The starting design is a nanobody (VHH) modelled against Mini-ribonuclease 3 from Bacillus cereus, where it sits across a short loop and the helices on either side.

Target sequence: MIDAKQLNSLALAYMGDAVYEQYIRYHLLQKGKVRPNQLHRLGTSFVSAKAQAKVVYHLLETAFLTEEEEAVLRRGRNANSGTVPKNTDVQTYRHSTAFEALIGYHHLLNNRERLDEIVYKAIAVLEEQEGGTSS

Starting design: EVQLVESGGGLVQPGGSLRLSCAASGFDFSEYALHWVRQAPGKGLEWIGRINGSGRTNYAPSLKSLVTISRDNSKNTLYLQMNSLRAEDTATYYCVRGAVIFDELIDSHWGQGTTVTVSS

Structure prediction before any mutation:
């Protein structure tokens, strides 16, 4: 049994990366996207560090998250005191790690309803920005 | 085209009360959190608090007992009620839409501000 509250933020992000990707892949298949190049290209638009950082900004702009969840994000962002990948904006990388830590946190606690809520919000945010319907 | 317009500022005596308003347009008001921030003359910005779309509030600890933030989603209006005003509350008060990330407001949209002067 894994105690998510005792795991460091990088371990949470490690799990969250896989969990979020699973959600995105399922979402794309539900939408009828089955061509491998299309799946890869579209998947990247959801799972990239840049996409994940945009989601974090939106969640914070709407104060969608609880204080506990914001604390998880804070710890995940601060966990990047080590080496930042080359050619990646530091803030983008930190925010993407924070997002993945939040996903891993809820997954490992079996907070299934809240996890769905956050992921479907993320998908909605990214699809709305791509579709350009906000005007 | 996000627009935030503050009003209700003015001169008030110490110990008095004042309610500020912020009229919002150009976005889905009911979805976004809104913040109040103030700047006393010659000083830096001070975050007062925020309220999300459902009405959940968070306040700076030092101001928690002195202020109340509310919103009316049907009127696209944010409010700041201030009580027991002191000279140190003299400031320009701003309505802000943005994200508070790690004690910083980022990617933010600001109103023009409304000035409150507390003077005996």
């Amino acid at each position: 049994m894994i105690d998510a509250k005792q795991l460091n933020s990088l371990a949470l992000a490690y799990m969250g990366d896989a969990v979020y990707e699973q959600y995105i892949r399922y979402h794309l298949l539900q939408k009828g996207k089955v061509r491998p190049n299309q799946l890869h290209r579209l998947g990247t638009s959801f799972v990239s560090a840049k996409a994940q950082a945009k989601v974090v900004y939106h969640l914070l702009e709407t104060a969608f998250l609880t204080e506990e969840e914001e604390a998880v994000l804070r710890r995940g962002r601060n966990a990047n005191s080590g080496t930042v990948p080359k050619n990646t904006d530091v803030q983008t990388y930190r925010h993407s790690t924070a997002f993945e830590a939040l996903i891993g946190y809820h997954h490992l606690l079996n907070n299934r309803e809240r996890l769905d809520e956050i992921v479907y919000k993320a998908i909605a945010v990214l699809e709305e920005q791509e579709g350009g319907t906000s005007s | 085209e996000v627009q935030l317009v503050e009003s209700g500022g003015g001169l008030v005596q110490p110990g008095g009360s004042l309610r500020l308003s912020c009229a919002a347009s150009g976005f889905d008001f009911s979805e976004y959190a809104l913040h109040w921030v103030r700047q006393a003359p010659g000083k830096g910005l001070e975050w007062i608090g925020r309220i999300n779309g459902s009405g959940r509030t968070n306040y700076a600890p030092s101001l928690k007992s002195l202020v109340t933030i509310s919103r009316d989603n049907s009127k696209n209006t944010l409010y700041l009620q201030m009580n027991s005003l002191r000279a140190e509350d003299t400031a320009t008060y701003y309505c802000v839409r943005g994200a508070v990330i790690f004690d910083e407001l980022i990617d933010s949209h600001w109103g023009q501000g409304t000035t409150v002067t507390v003077s005996s």

Residues are numbered sequentially along each chain, not by an antibody scheme. All structures and binding effects here are computed, not measured.

In CDR1, A33 makes a backbone-to-backbone hydrogen bond with target E61, Y32 rests against target H58, E61 and T62, and E31 pairs with target H58 and K121. In CDR2, N52 and R56 hydrogen-bond to the backbone of the target loop, while R50 and N58 reach target E70 and E67. CDR3 adds a salt bridge from R97 to target E61, and its A99, I101, F102 and I106 cover a patch that includes target Y57, L60, R74 and R77. Each step changes the parent, meaning the best design so far.

## Step 1: A33K

Following A33K, predicted binding is greatly reduced. In the parent, A33 nestles against target T62 and A63 while its backbone bonds to target E61. The variant cannot be placed with confidence, plausibly because a long, charged lysine does not fit where the backbones come so close. The parent stays.

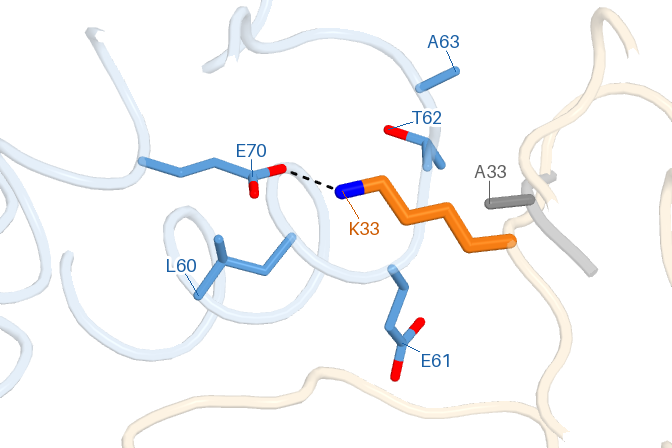
A33K beside target E61, T62 and A63, with the old side chain gray, the new one orange and target residues blue. In every panel, a dashed line is a polar contact in that particular model; the text counts only contacts that most of the models share.

## Step 2: R56T+I106L

Next to the parent, the R56T+I106L variant is predicted to bind about equally well. The short T56 loses arginine's hydrogen bonds to the backbone of target A63 and L65, and L106 slips off target Y57. Binder E31 also loses its partners, but E104 gains a salt bridge to target R77 and I101 reaches target E70. These shifts may cancel, and neither change is kept.

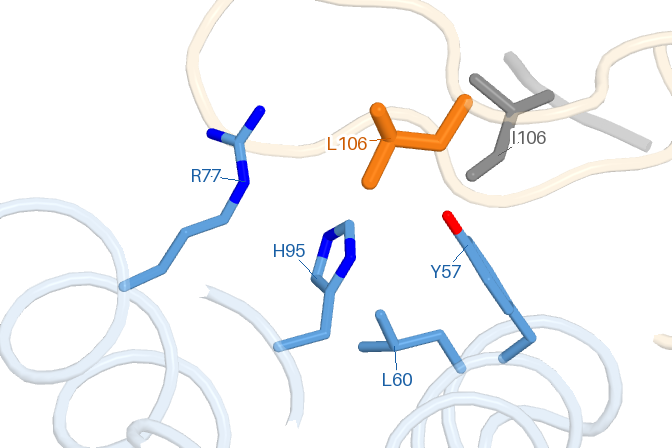
I106L among target Y57, L60, R77 and H95.

## Step 3: R56L+A99L

The R56L+A99L mutant looks like a large step backward in the model, and is dropped. No reliable pose emerges. Leucine's side chain cannot supply the hydrogen bonds R56 gives the target loop, and L99 may crowd target L60 and E61, where alanine fits. Either change could be responsible.

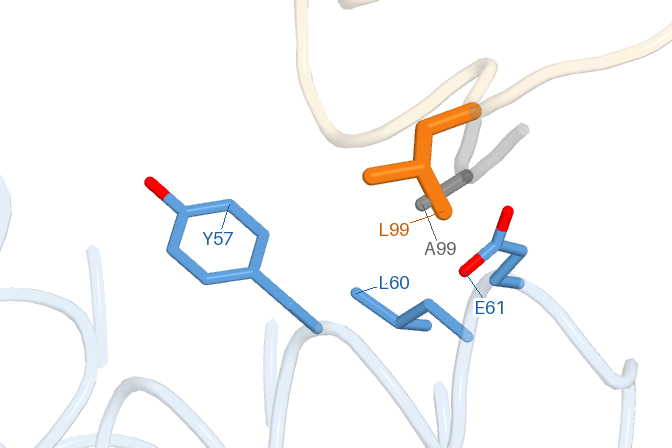
A99L with target Y57, L60 and E61.

## Step 4: N58G

After N58G, the binder is expected to hold the target more loosely than the parent does. Glycine removes the amide that hydrogen-bonds to target E67, and the binder's placement becomes uncertain. The lost bond or a floppier backbone could explain this. N58 stays.

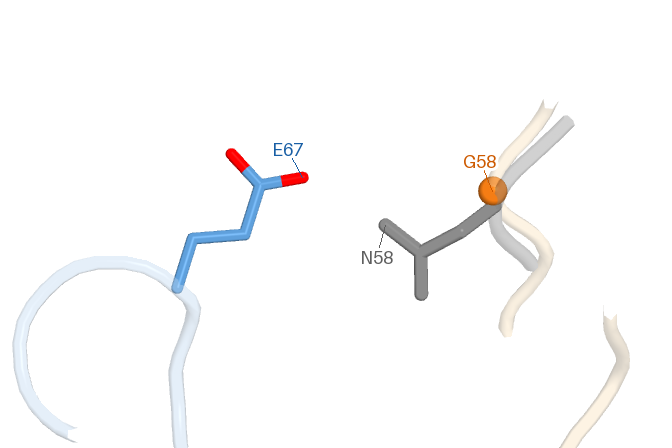
N58G with target E67.

## Step 5: V100Y

Following V100Y, predicted binding is enhanced, and the variant becomes the parent. Valine and tyrosine alike only graze target L60, and binder I106 loses its packing against target Y57, so the contacts do not explain the gain. The aromatic ring might help shape CDR3, though that is conjecture.

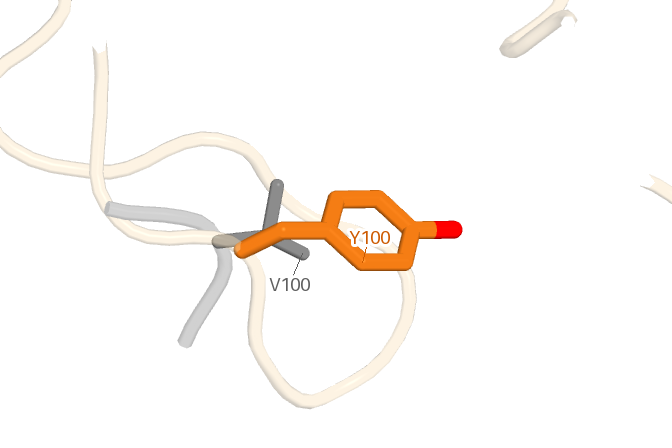
V100Y, with no target residue near enough to draw.

## Step 6: A99W+Y100V

Next to the parent, the A99W+Y100V variant is computed to bind far worse, and is discarded. It undoes the preceding gain while putting a very large ring where alanine meets target L60. No dependable pose results; crowding is plausible, but this step does not separate the changes.

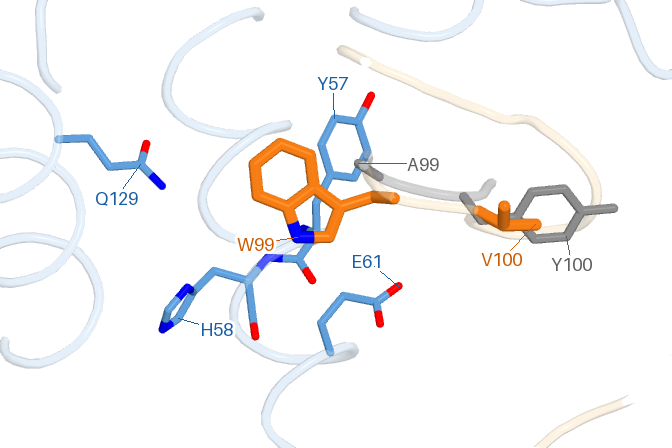
A99W+Y100V near target Y57, H58 and E61, with the old binder laid onto the new pose.

## Step 7: Y32K+A99H

The Y32K+A99H mutant looks like a setback in the prediction. K32 gives up tyrosine's packing against target E61 and T62. H99 leaves target L60 to lie against Y57 and E61, hydrogen-bonding to the latter, and the binder sits differently. The new contacts apparently do not repay the lost arrangement, and the parent stands.

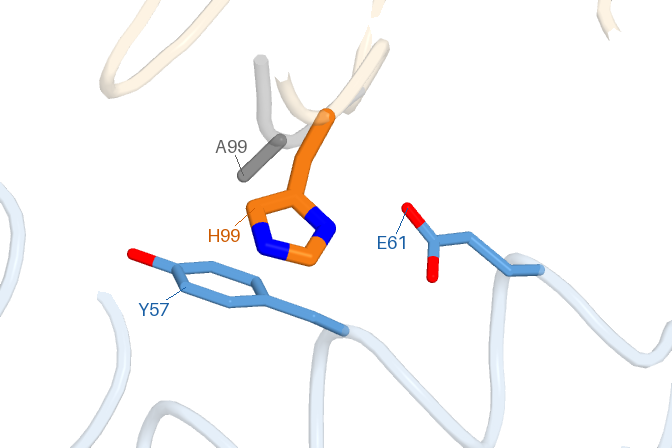
A99H near target Y57 and E61, with the old binder laid onto the new pose.

## Step 8: E31H+N52W

After E31H+N52W, the modelled hold on the target is far looser than the parent's. The original E31 hydrogen-bonds to target H58, and N52 to the backbone of target A63; the variant has no convincing placement. Tryptophan may be too bulky beside the loop, although H31 could share the blame. Neither is kept.

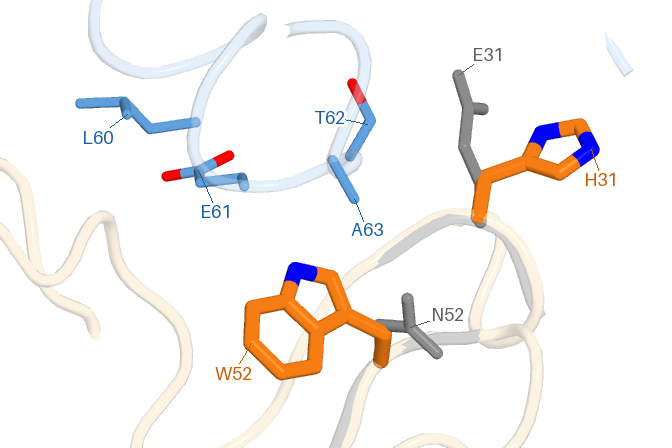
E31H+N52W near target E61, T62 and A63, with the old binder laid onto the new pose.

## Step 9: A99I

Following A99I, computed binding is reduced. Isoleucine keeps alanine's contact with target L60 and adds Y57 and E61, but binder R97 loses its salt bridge to target E61 and Y32 comes off target T62. The branched side chain seems to gain packing at its neighbours' expense, so alanine stays.

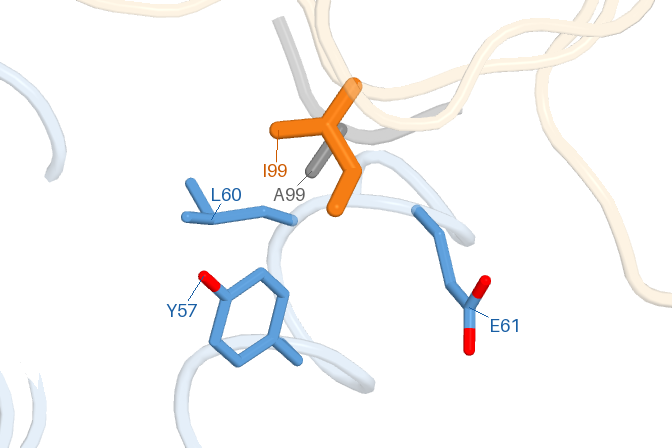
A99I with target Y57, L60 and E61.

## Step 10: F102H

Next to the parent, the F102H variant is expected to bind about as well. Phenylalanine lies against target R74, R77 and N78; histidine keeps R74, loses R77 and hydrogen-bonds to N78. A polar bond may compensate for reduced packing, amid other shifts across the interface. F102 is retained.

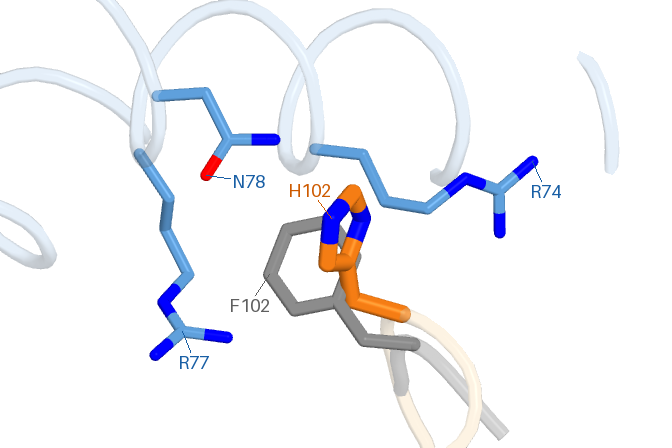
F102H with target R74, R77 and N78.

## Step 11: N52Y

The N52Y mutant looks like a step backward in the model. Tyrosine still touches target A63 but lacks asparagine's hydrogen bond to its backbone. Binder E31 also lets go of target H58, while R56 gains a salt bridge to target E67. A compact amide seems better suited to this loop, and N52 stays.

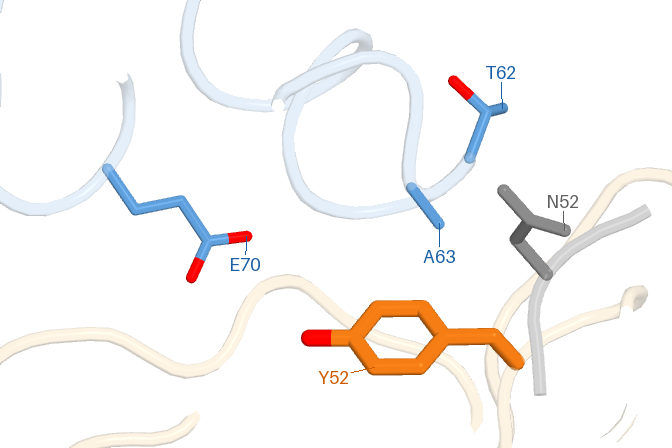
N52Y with target T62, A63 and E70.

## Step 12: A99W

After A99W, the binder is predicted to hold on far more loosely than the parent does, and the change is rejected. Alanine's contact with target L60 gives way to an unresolved pose. Because Y100 remains this time, tryptophan alone is enough to do the damage, probably through its bulk.

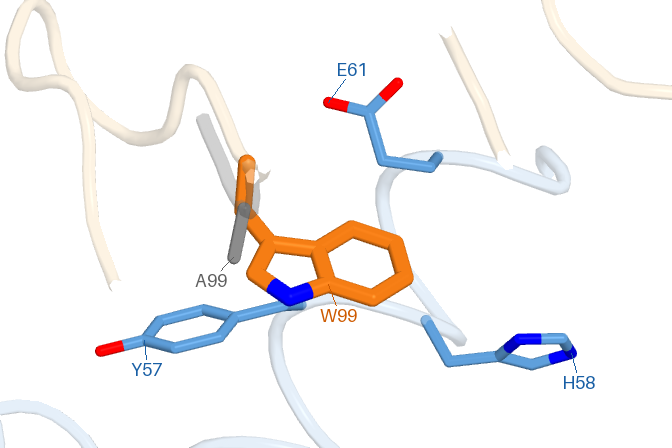
A99W near target Y57, H58 and E61, with the old binder laid onto the new pose.

## Step 13: Y32N

Following Y32N, predicted binding falls sharply. The parent's ring lies across target E61 and T62, whereas the asparagine variant finds no trustworthy placement. A small amide probably cannot replace that broad packing surface, a reading that also fits the earlier variant containing K32. Tyrosine stays.

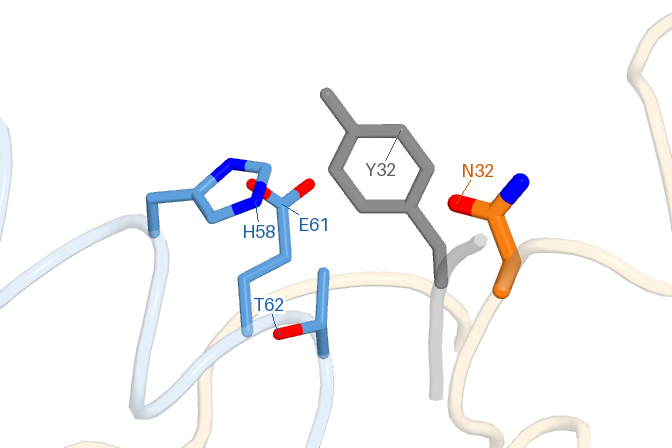
Y32N with target H58, E61 and T62.

## Step 14: I101L

Next to the parent, the I101L variant is computed to bind slightly better, and takes its place. Leucine keeps the contacts with target L60 and R74 and adds E70, while binder F102 comes off target R77. Moving the branch point outward may improve the fit against the helix a little.

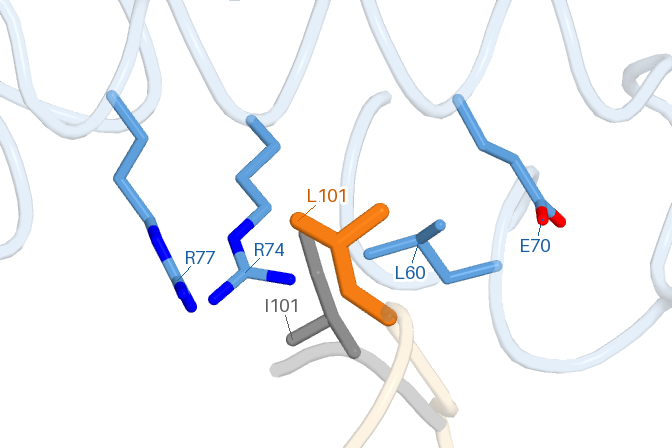
I101L with target L60, E70, R74 and R77.

## Step 15: I106L+D107E

Honestly, the I106L+D107E mutant looks like a wash in the prediction. In the parent, I106 only brushes target Y57, and D107 target E61. Both replacements settle against target Y57, and binder D103 gains a salt bridge to target R74. The added contacts bring no evident benefit, and the pair is not adopted.

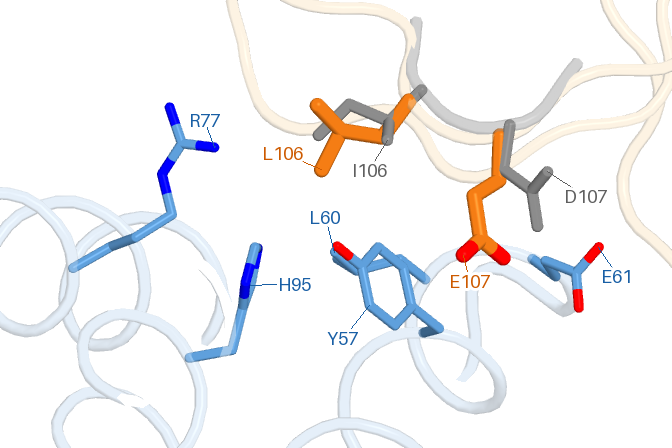
I106L+D107E with target Y57, E61 and H95.

## Step 16: N58D+L101Y

After N58D+L101Y, the modelled hold is about as tight as the parent's. D58 replaces a hydrogen bond to target E67 with a nearby like charge. Y101 keeps target L60 but trades E70 and R74 for R77 and H95. Ring packing might offset repulsion, or both effects might be small. The parent continues.

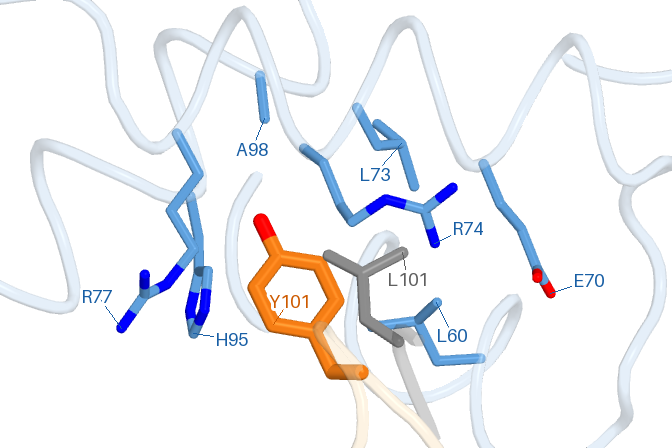
L101Y among target L60, E70, R74, R77 and H95.

## Step 17: D107E

Following D107E, predicted binding is essentially unaltered. Aspartate skims target E61, whereas the longer glutamate leans on target Y57, and binder L101 picks up target L73. Extra reach with the same charge seems to matter little here, so D107 remains.

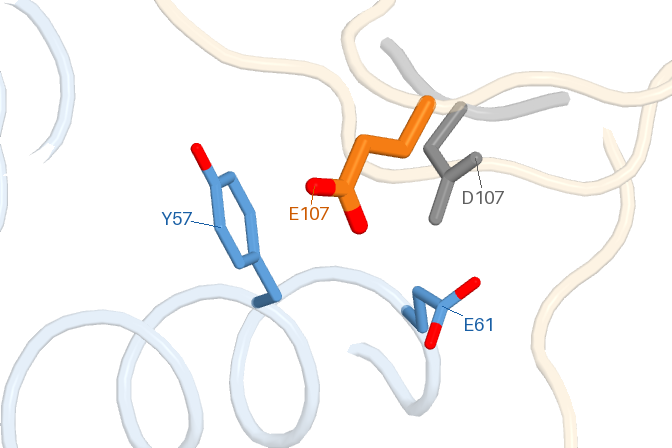
D107E with target Y57 and E61.

## Step 18: L105F+I106L

Next to the parent, the L105F+I106L variant is predicted to bind better, and both changes carry forward. L106 fits against target Y57 and H95, where isoleucine only brushes Y57. Position 105 has no lasting target contact before or after. F105 might help position its neighbour, since earlier pairs containing I106L are neutral, but neither change is tested alone.

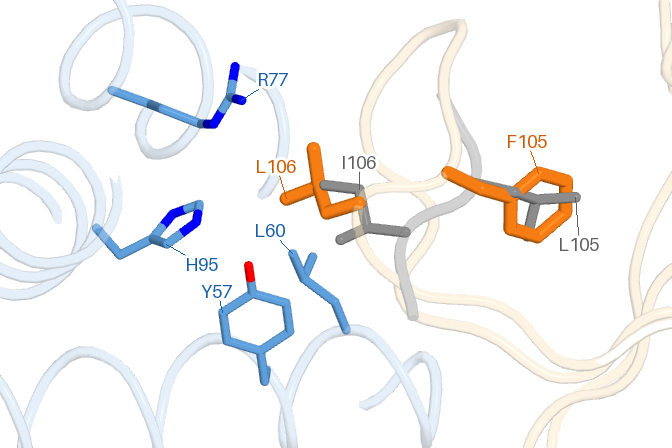
L105F+I106L with target Y57, L60, R77 and H95.

## Step 19: D107E

On this parent, the D107E mutant again looks like a wash in the model. Either acid rests on target Y57 near the like charge of target E61. CDR1 gains contacts with the target's C-terminal tail, but R56 loses its bond to target L65 and L106 leaves target Y57. The change is not kept.

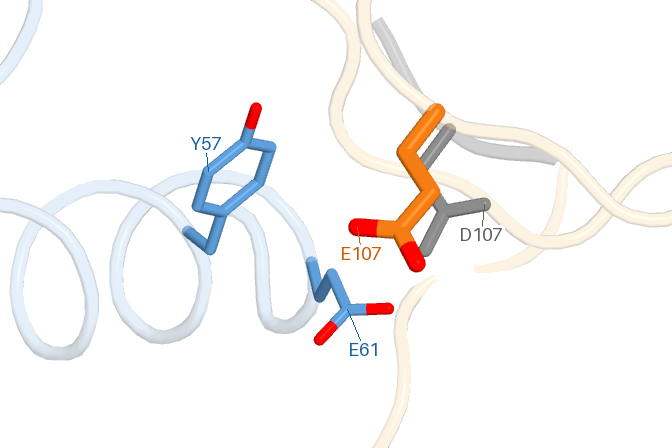
D107E beside target Y57 and E61.

## The resulting design

The best design is V100Y+I101L+L105F+I106L, from step 18. It is predicted to bind far better than the start, with moderate confidence in the modelled interface.

Final design: EVQLVESGGGLVQPGGSLRLSCAASGFDFSEYALHWVRQAPGKGLEWIGRINGSGRTNYAPSLKSLVTISRDNSKNTLYLQMNSLRAEDTATYYCVRGAYLFDEFLDSHWGQGTTVTVSS

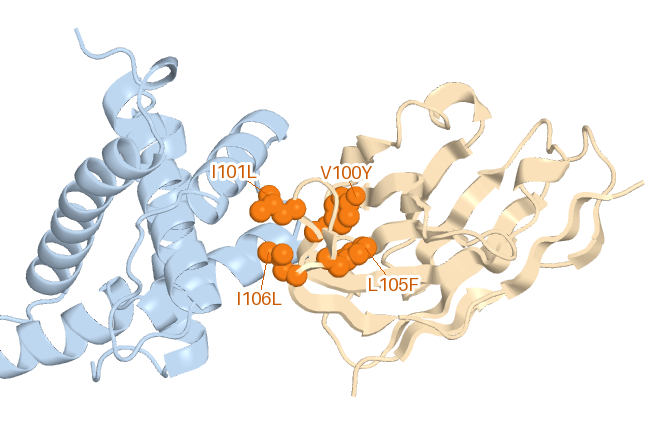
The whole final complex, target pale blue and binder pale orange, with side chains that differ from the start as orange spheres.

## What this target wants

The predictions favor a close, largely polar fit around the target loop. That means a small A33 whose backbone bonds to target E61, an aromatic Y32 alongside, and hydrogen-bond donors at N52 and R56 for the backbone of target A63 and L65. Binder R97, R50 and N58 meet the target's acidic E61, E70 and E67, respectively.

On the helices, they favor nonpolar CDR3 side chains: alanine at 99, leucine at 101 against target L60, E70 and R74, and a ring at 102 on target R74. L106, together with F105, suits the patch at target Y57 and H95. Y100 helps with hardly any direct contact, and position 107 accepts either acid.

The clearest thing to avoid is bulk at binder position 99, where every variant with a larger residue fares worse. The predictions also disfavor lysine at 33, large rings at 52, glycine at 58 and removing the ring at 32. Added packing appears to be poor value when it displaces the polar contacts around target E61 and A63.